Mutating a minibinder against an MmcQ/YjbR family protein

A tryptophan on a helix of the target, surrounded by side chains from two binder helices and their adjoining loops, was the most distinctive residue of this site. The target was an MmcQ/YjbR family DNA-binding protein from Acidobacteriota, and its partner was an 83-residue minibinder. All structures and binding outcomes described here were computed, not measured.

Target sequence: MMNAEHFRRIALQMEGAIEGAHMGHPDFRVNGRIFATLHPDLQRGMVKLTPEQQQRFTRENPEMFVPESGAWGRQGCTRVRLDLVGEDALGETITLAWQNTTRKNVVGQAKPKRKTRSIPPSPKR

Starting binder sequence: DDDDDSEFSEIMLDFMSAMDRIADDGRDKGEKRKAAKKLRRYLRDFQRYMREMFDEDEEDREERRERKRVYKIFAKKIKILRQ

A model of the two together, with the target as the first chain:
Amino acid sequence: MMNAEHFRRIALQMEGAIEGAHMGHPDFRVNGRIFATLHPDLQRGMVKLTPEQQQRFTRENPEMFVPESGAWGRQGCTRVRLDLVGEDALGETITLAWQNTTRKNVVGQAKPKRKTRSIPPSPKR
Amino acid sequence: DDDDDSEFSEIMLDFMSAMDRIADDGRDKGEKRKAAKKLRRYLRDFQRYMREMFDEDEEDREERRERKRVYKIFAKKIKILRQ
Repeated sequence: MMNAEHFRRIALQMEGAIEGAHMGHPDFRVNGRIFATLHPDLQRGMVKLTPEQQQRFTRENPEMFVPESGAWGRQGCTRVRLDLVGEDALGETITLAWQNTTRKNVVGQAKPKRKTRSIPPSPKR
Repeated sequence: DDDDDSEFSEIMLDFMSAMDRIADDGRDKGEKRKAAKKLRRYLRDFQRYMREMFDEDEEDREERRERKRVYKIFAKKIKILRQ
């Protein structure tokens, strides 16, 4: 149904998403943090869900969503069978992974510099 | 020997398998220095990947132990290949 190109396309449609690679495996990052990857066999993807989201998707569709084993799975990293997943479910899980990661990626406290913008400009010019 | 495989995540086992292949190919082809260099780059990419995957606050103690054990194993293999 879906394939690695569909996964890639959906991931790169997320705002601020950049494709990289780690050890020859495509990964998808926002603000320097990975939210999704492709397995080297190109038949599986991985999305970073919360444990609560993971439980829902794995319970409802256990053949297409499988937790990663060990600590990775306990933290919500979820493997996706691309040949089994539909476009809506793939899109939803990639979007959730992106949202989860962007919420956590509030790094670089530039907010003090933003406070100076509330000062009116000098009347000299 | 097989007992520790059940404690590593499948993605971690995939990384370890790829690193073993790099090391073995280099030894089999008489290209140990090239393999050590490739493995060192791979291990740096692995470190970066783990840092980009998990927040420091969210890192599980078992994941940290798993990550450190992988580093130790393959740092040692790099050292042997450079001899």

In the starting model, that tryptophan, W72, met binder residues S9, I11, M12, Y49, M50, M53 and F54. Target M23 and I34 offered further nonpolar surface, while acidic binder residues paired with target R29, R33, R74, R79 and K104. Each design below was made by mutating the best binder design so far.

1. The first design combined F8→Y/I11→E/F15→Y. Loop residue F8 had grazed target S69; in helix 2, I11 had rested on target W72, and F15 on target M23 and H25. The predicted binding call was a gain, and all three mutations were carried forward. E11 kept the tryptophan contact and hydrogen-bonded to target H22 and T37, while Y15 retained M23 and Y8 stayed marginal. A polar residue at position 11 plausibly suited those polar neighbours, although no mutation was isolated.

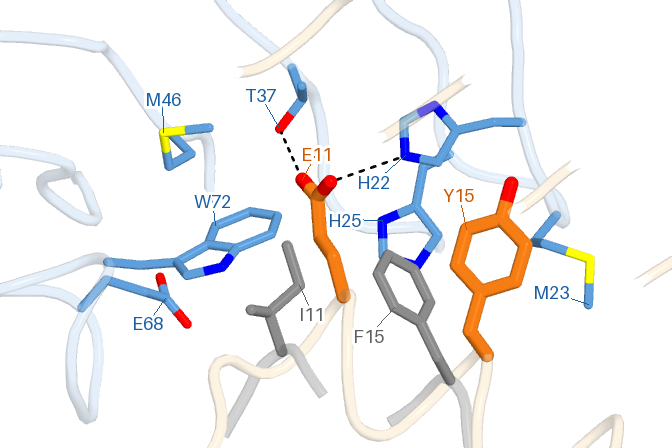
I11→E and F15→Y near target H22, M23, T37 and W72, with old side chains gray, new ones orange and target residues blue. Here and below, any dashes link polar atoms that lie close in one sampled model; a bond that most other predictions lack is treated as absent in the text.

2. D60→P altered a loop residue that lay against target Q75. The interface was predicted to bind no differently, and the mutation was not kept. Proline preserved that contact, and binder E63 gained a hydrogen bond to target W72, suggesting that the loop could spare this charge.

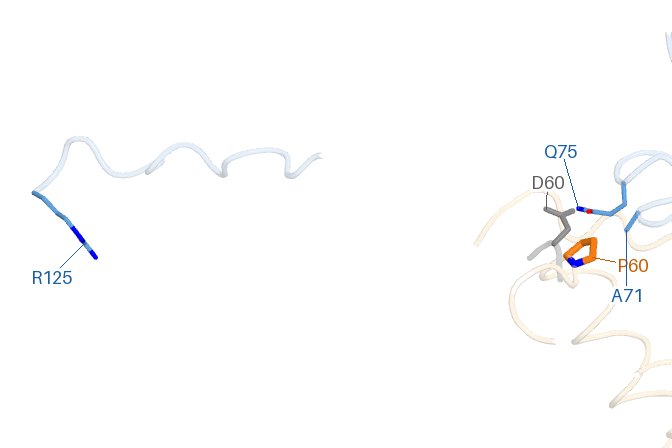
D60→P with target A71 and Q75.

3. D57→N neutralised a loop residue with no lasting target contact. As a variant of the best design so far, it was modelled as an equally effective binder and was set aside. N57 reached target G108, but this contact apparently added little.

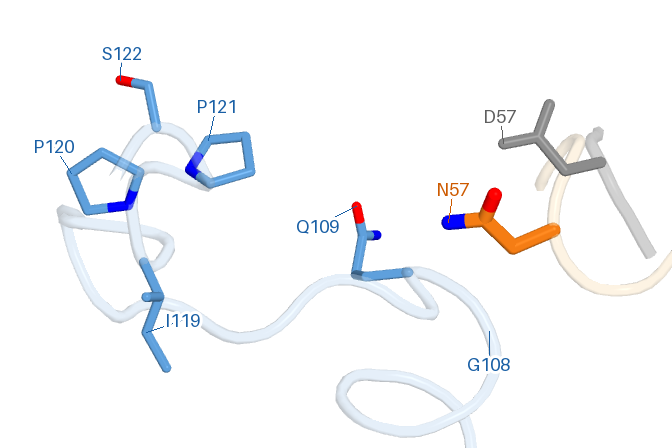
D57→N with target G108, Q109 and P121.

4. S9→W/M50→D/D60→T changed two loop residues and one in helix 3. S9 had touched target E68 and W72, M50 the same tryptophan, and D60 target Q75. The computed result was a large loss, and the design was discarded. The binder could no longer be placed reliably, so its new contacts were unknown. Added bulk or a buried charge beside the tryptophan may have disrupted the fit.

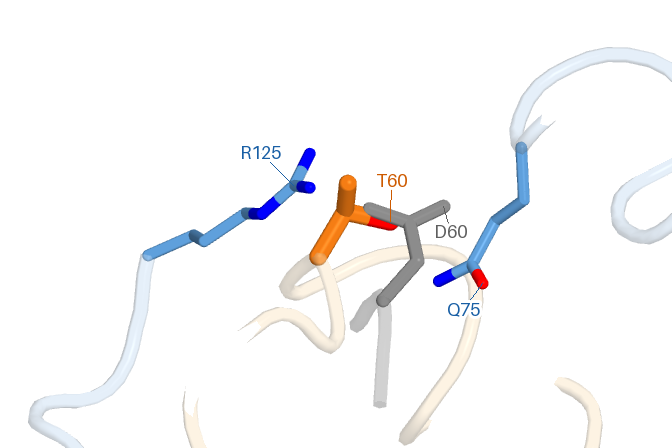
D60→T near target Q75 and R125, with the variant laid onto the earlier design's pose.

5. Y8→L replaced the loop aromatic that skimmed target S69. The interface was expected to bind as before, so Y8 stayed. Leucine made the same glancing contact, consistent with a peripheral position that did not need a ring.

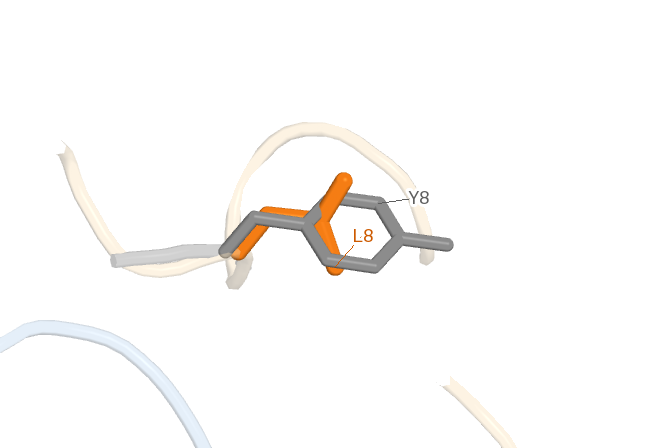
Y8→L, with no target residue close enough to be drawn.

6. E66→K reversed a charge in helix 4, where glutamate had lightly touched target G70, A71 and W72. The variant was a weaker predicted binder and was dropped. Lysine still brushed the first two, while binder D60 lost its packing against target Q75. A positive charge may have been unwelcome near the target helix bearing R74, but the contacts gave no clear explanation.

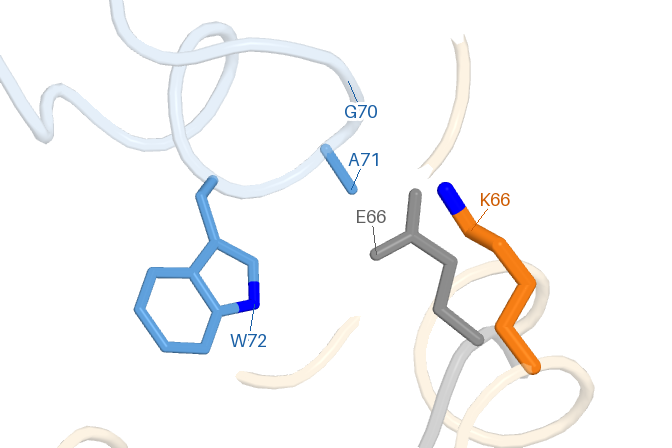
E66→K with target G70, A71 and W72.

7. E10→K/D55→L/E66→M removed three acids. E10, in helix 2, had formed salt bridges with target R44 and R79, loop residue D55 had paired with target R33, and E66 had made only glancing contacts. The modelled call was a loss, and none was retained. K10 placed a positive charge near target R44, L55 lay against target R33 and K104 without a salt bridge, and M66 had no stable partner. Poorer charge matching with this basic surface was a likely cause.

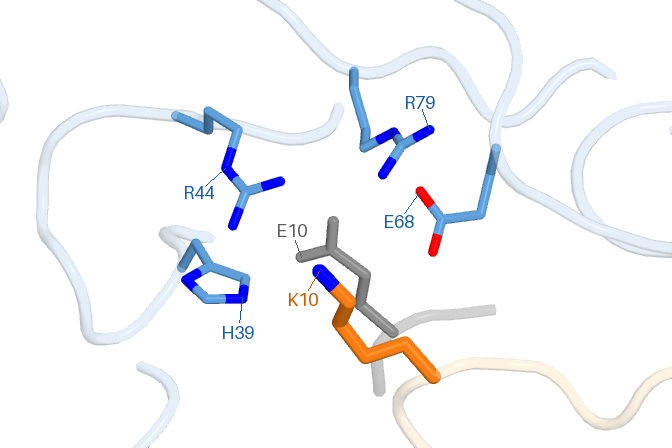
E10→K with target H39, R44, E68 and R79.

8. M19→L/E52→A/E58→D came next. M19, in helix 2, had lacked a steady partner; E52, in helix 3, had paired with target R29 and contacted I34; and loop residue E58 had paired with target K104. Predicted binding was essentially unchanged, and the mutations were not adopted. A52 gave up the salt bridge but kept its packing and backbone hydrogen bond with target I34, while D58 kept the lysine pairing. The charge at position 52 therefore seemed dispensable.

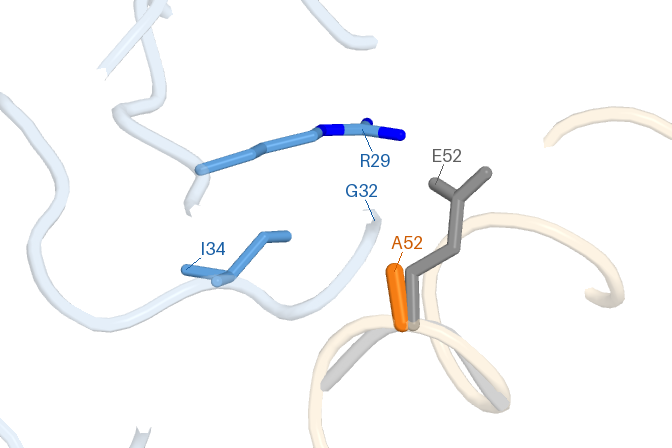
E52→A with target R29, G32 and I34.

9. E63→V replaced a helix 4 glutamate that had hydrogen-bonded to target Q75. The variant was predicted to be a stronger binder and became the best design so far. Valine settled against target A71, the backbones of binder E58 and D60 bonded to target Q75, and binder E62 packed against target R74. A compact nonpolar side chain probably suited the alanine's methyl group and helped neighbouring residues seat on this target helix.

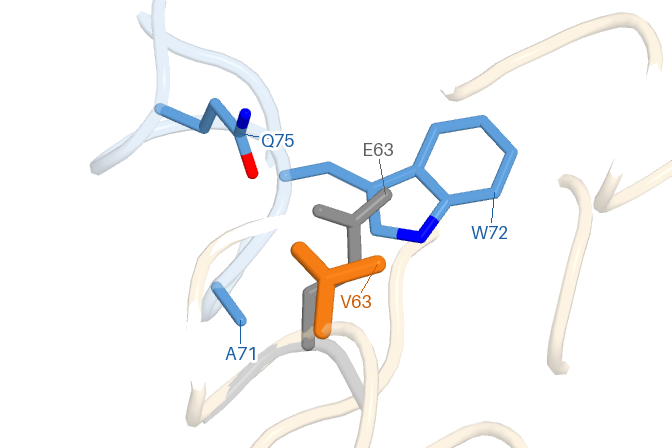
E63→V with target A71, W72 and Q75.

10. E11→N shortened and neutralised a residue that now touched target H25 and W72, hydrogen-bonded to T37 and paired with R79. The binding prediction was a loss, so E11 remained. Asparagine kept only the tryptophan contact, and binder E10 and D14 lost hydrogen bonds to target H39 and H25. Giving up these polar interactions without replacing them was the probable cost.

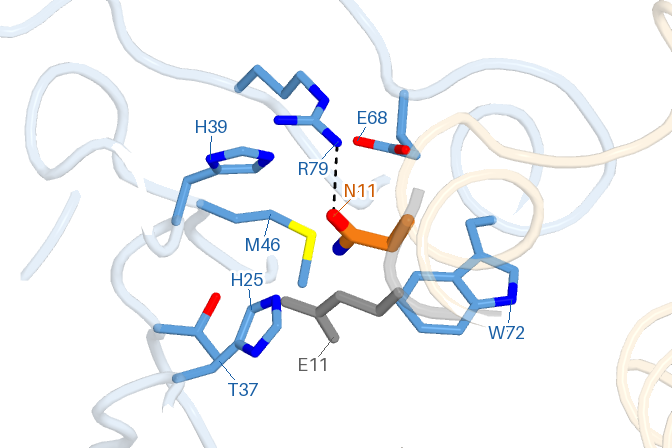
E11→N with target H25, T37, W72 and R79.

11. Y15→D/E52→V/E59→R altered the tyrosine resting on target M23, the glutamate engaging target R29 and I34, and a loop residue brushing target Q75. The interface was computed to bind far worse, and the design was rejected. No dependable bound arrangement emerged. Because alanine had been tolerated at position 52, exchanging a ring for a charge beside the target methionine was a reasonable suspect, though valine is also less suited to helices.

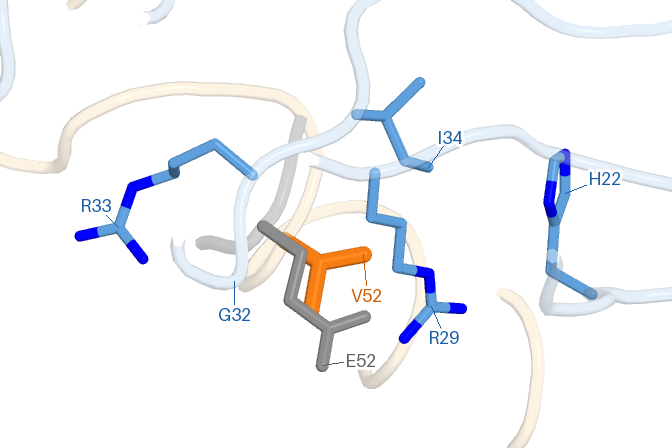
E52→V with target R29, R33 and I34.

12. E58→D was now made alone, at a loop position whose backbone bonded to target Q75. The variant was an equally effective binder in the prediction and was not carried forward. Aspartate kept that bond and added salt bridges with target R33 and K104. Such pairs may bring little net benefit where water competes for the charges.

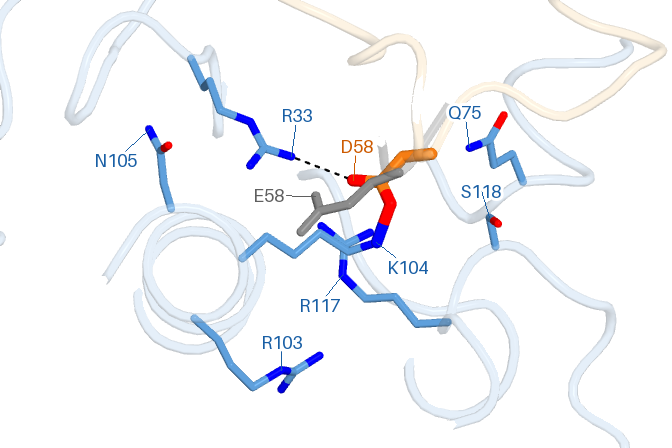
E58→D with target R33, Q75 and K104.

13. M53→S shortened a helix 3 side chain lodged among target I34, M46, K48 and W72. The predicted call was a large loss, and methionine was retained. Serine preserved the backbone hydrogen bond to target K48 but none of the packing. This single mutation strongly suggested that the largely nonpolar hollow needed filling, which a small hydroxyl side chain could not do.

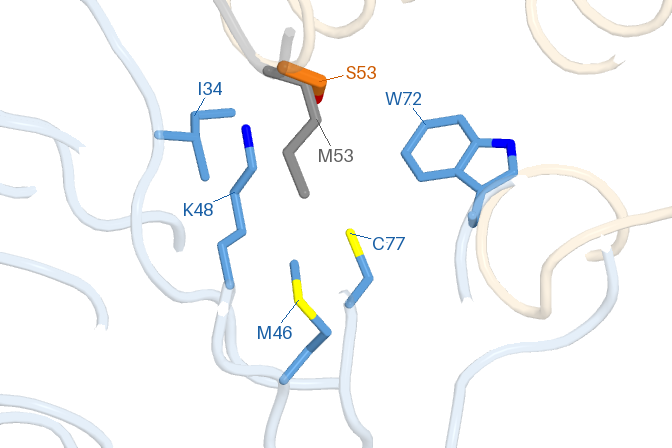
M53→S with target I34, M46, K48 and W72.

14. E11→Y/M12→L/F54→V changed three residues that touched target W72; F54, in the loop after helix 3, had also covered target Q75 and C77. The modelled interface bound far worse, and the design was abandoned. Y11 kept only a hydrogen bond to target T37, L12 lost steady contact, and V54 merely grazed target R33 and Q75. All three had left the tryptophan, which probably explained the loss, though their shares could not be separated.

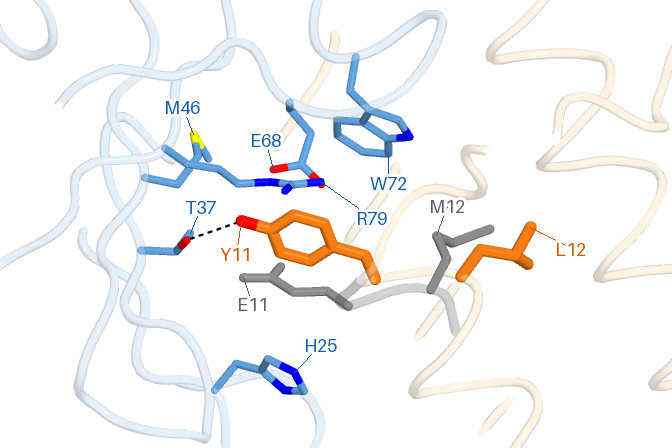
E11→Y and M12→L with target T37, M46 and W72.

15. S9→N enlarged the loop residue just before helix 2, which lay against target E68 and W72. The variant was expected to be a weaker binder and was not kept. Asparagine retained the tryptophan contact, but both its packing against target E68 and the backbone hydrogen bond from binder E10 to that residue disappeared. Serine's small size may have allowed this close approach.

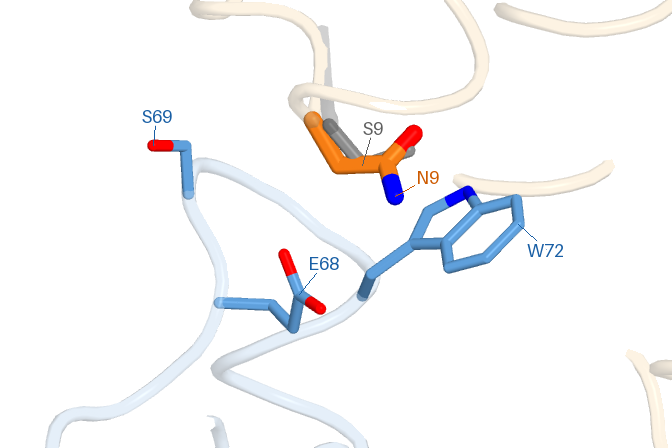
S9→N with target E68, S69 and W72.

16. E10→D/E62→D/E66→P shortened two acids and put proline into helix 4. E10 had engaged target H39, R44 and E68, E62 had paired with target R74, and E66 had skimmed target A71 and W72. The computed call was a large loss, and all three were dropped. D10 and D62 still formed salt bridges, but binder E11 and M53 lost contact with the tryptophan. Proline may have distorted the helix, or the shorter acids may have shifted the binder.

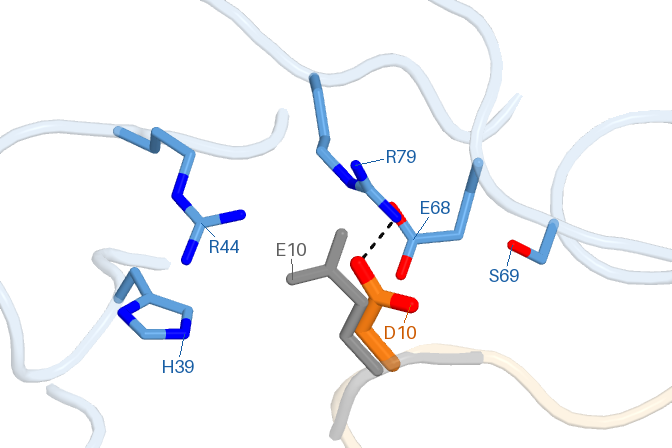
E10→D with target H39, R44, E68 and R79.

17. E11→D/Y49→F/D60→S spanned three regions. E11 had contacted target H25, T37, W72 and R79; Y49, in helix 3, had rested on target H22 and I34; and D60 had met target Q75. The interface was predicted to bind better, and this became the best design so far. D11 hydrogen-bonded to target H22 and stayed on the tryptophan, despite lying near acidic target E68. F49 regained a tryptophan contact lost earlier, S60 added a hydrogen bond to target Q75, and binder E66 bonded to the backbone of target A71. Closer aromatic packing and the new hydrogen bonds may both have contributed.

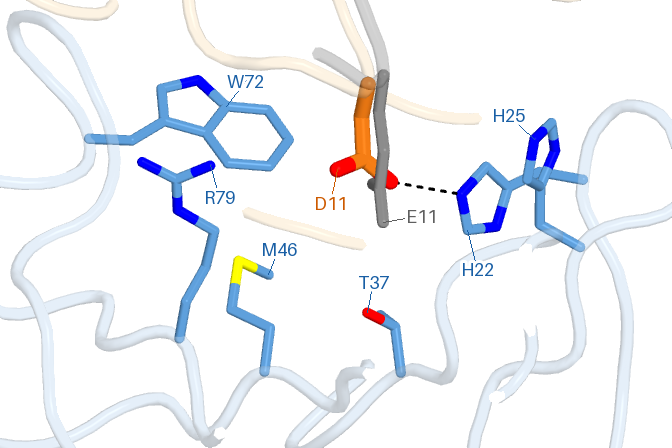
E11→D with target H22, H25, T37 and W72.

18. E10→Y replaced the acid that paired with target R44 and R79, bonded to H39 and lay near the like charge of E68. The variant was modelled as an equally effective binder, so E10 stayed. Tyrosine lay against target H39 and P40 and kept the backbone bond to target E68. New packing and reduced repulsion apparently offset the lost salt bridges.

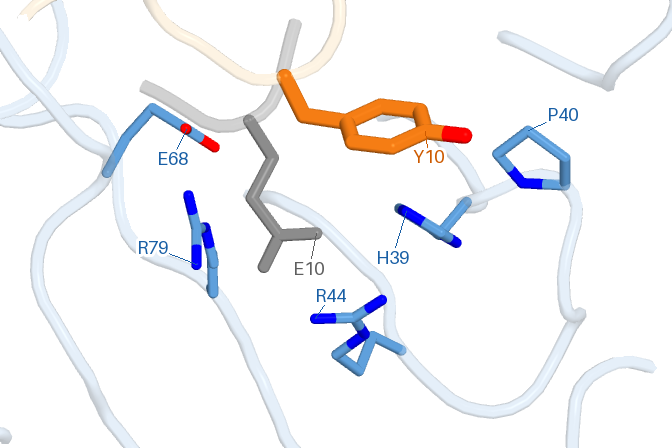
E10→Y with target H39, P40, R44 and R79.

19. D11→H/D45→E/E52→L changed the aspartate contacting target H22 and W72, a helix 3 residue without a stable partner, and the glutamate beside target R29 and I34. The predicted call was no change, and the mutations were left out. H11 bonded to target T37 and packed against M46 and W72, E45 brushed target H22, and L52 touched target G32 while keeping the backbone bond to I34. Packing seemed able to compensate for the lost charges.

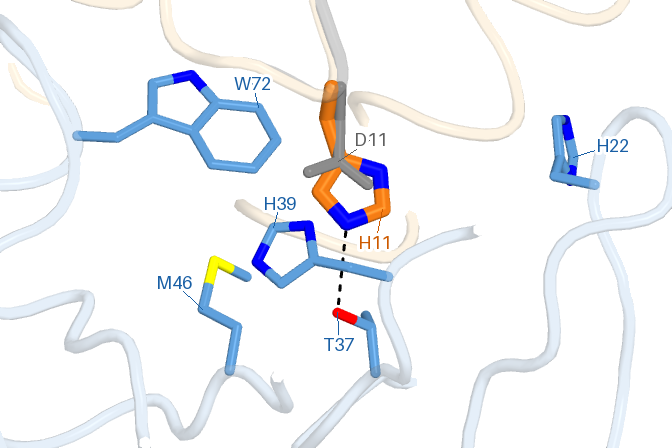
D11→H with target H22, T37, M46 and W72.

Design 17 was the best overall, with a confidently modelled interface and far better predicted binding than the start. It differed from the starting binder by F8→Y/I11→D/F15→Y/Y49→F/D60→S/E63→V.

Final binder sequence: DDDDDSEYSEDMLDYMSAMDRIADDGRDKGEKRKAAKKLRRYLRDFQRFMREMFDEDEESREVRRERKRVYKIFAKKIKILRQ

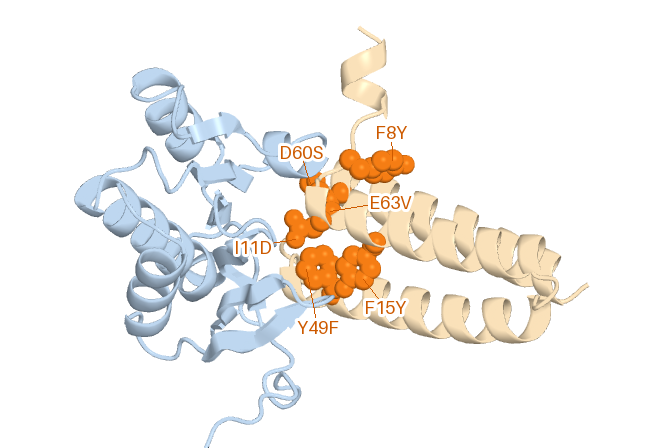
The final complex, with the target pale blue, the binder pale orange and side chains that differ from the start as orange spheres.

Above all, the predictions favored a nonpolar enclosure of target W72, supplied by binder M12, F49, M50, M53 and F54. The clearest need was a long hydrophobic side chain at position 53, reaching target I34, M46 and K48 as well. They also favored a small residue at binder position 9 and a compact nonpolar one at 63, against target A71. An aromatic at 15, over target M23, was supported only by combined mutations.

Around this core, the predictions favored a residue at binder position 11 that both touched the tryptophan and hydrogen-bonded to target H22 or T37, as glutamate, aspartate and histidine did. Acids at binder positions 10, 55 and 62 complemented the target's arginines, although tyrosine served equally at 10 and extra salt bridges at 58 brought no gain. Position 52 accepted alanine or leucine with its backbone bond to target I34 intact, and loop positions 8, 57 and 60 tolerated change. The changes to avoid, on these predictions, were shrinking the hydrophobic residues around the tryptophan, asparagine at 9 or 11, and lysine at 66. With less certainty, they also argued against aspartate at 15 or 50, proline in helix 4, and positive charge facing the target's arginines.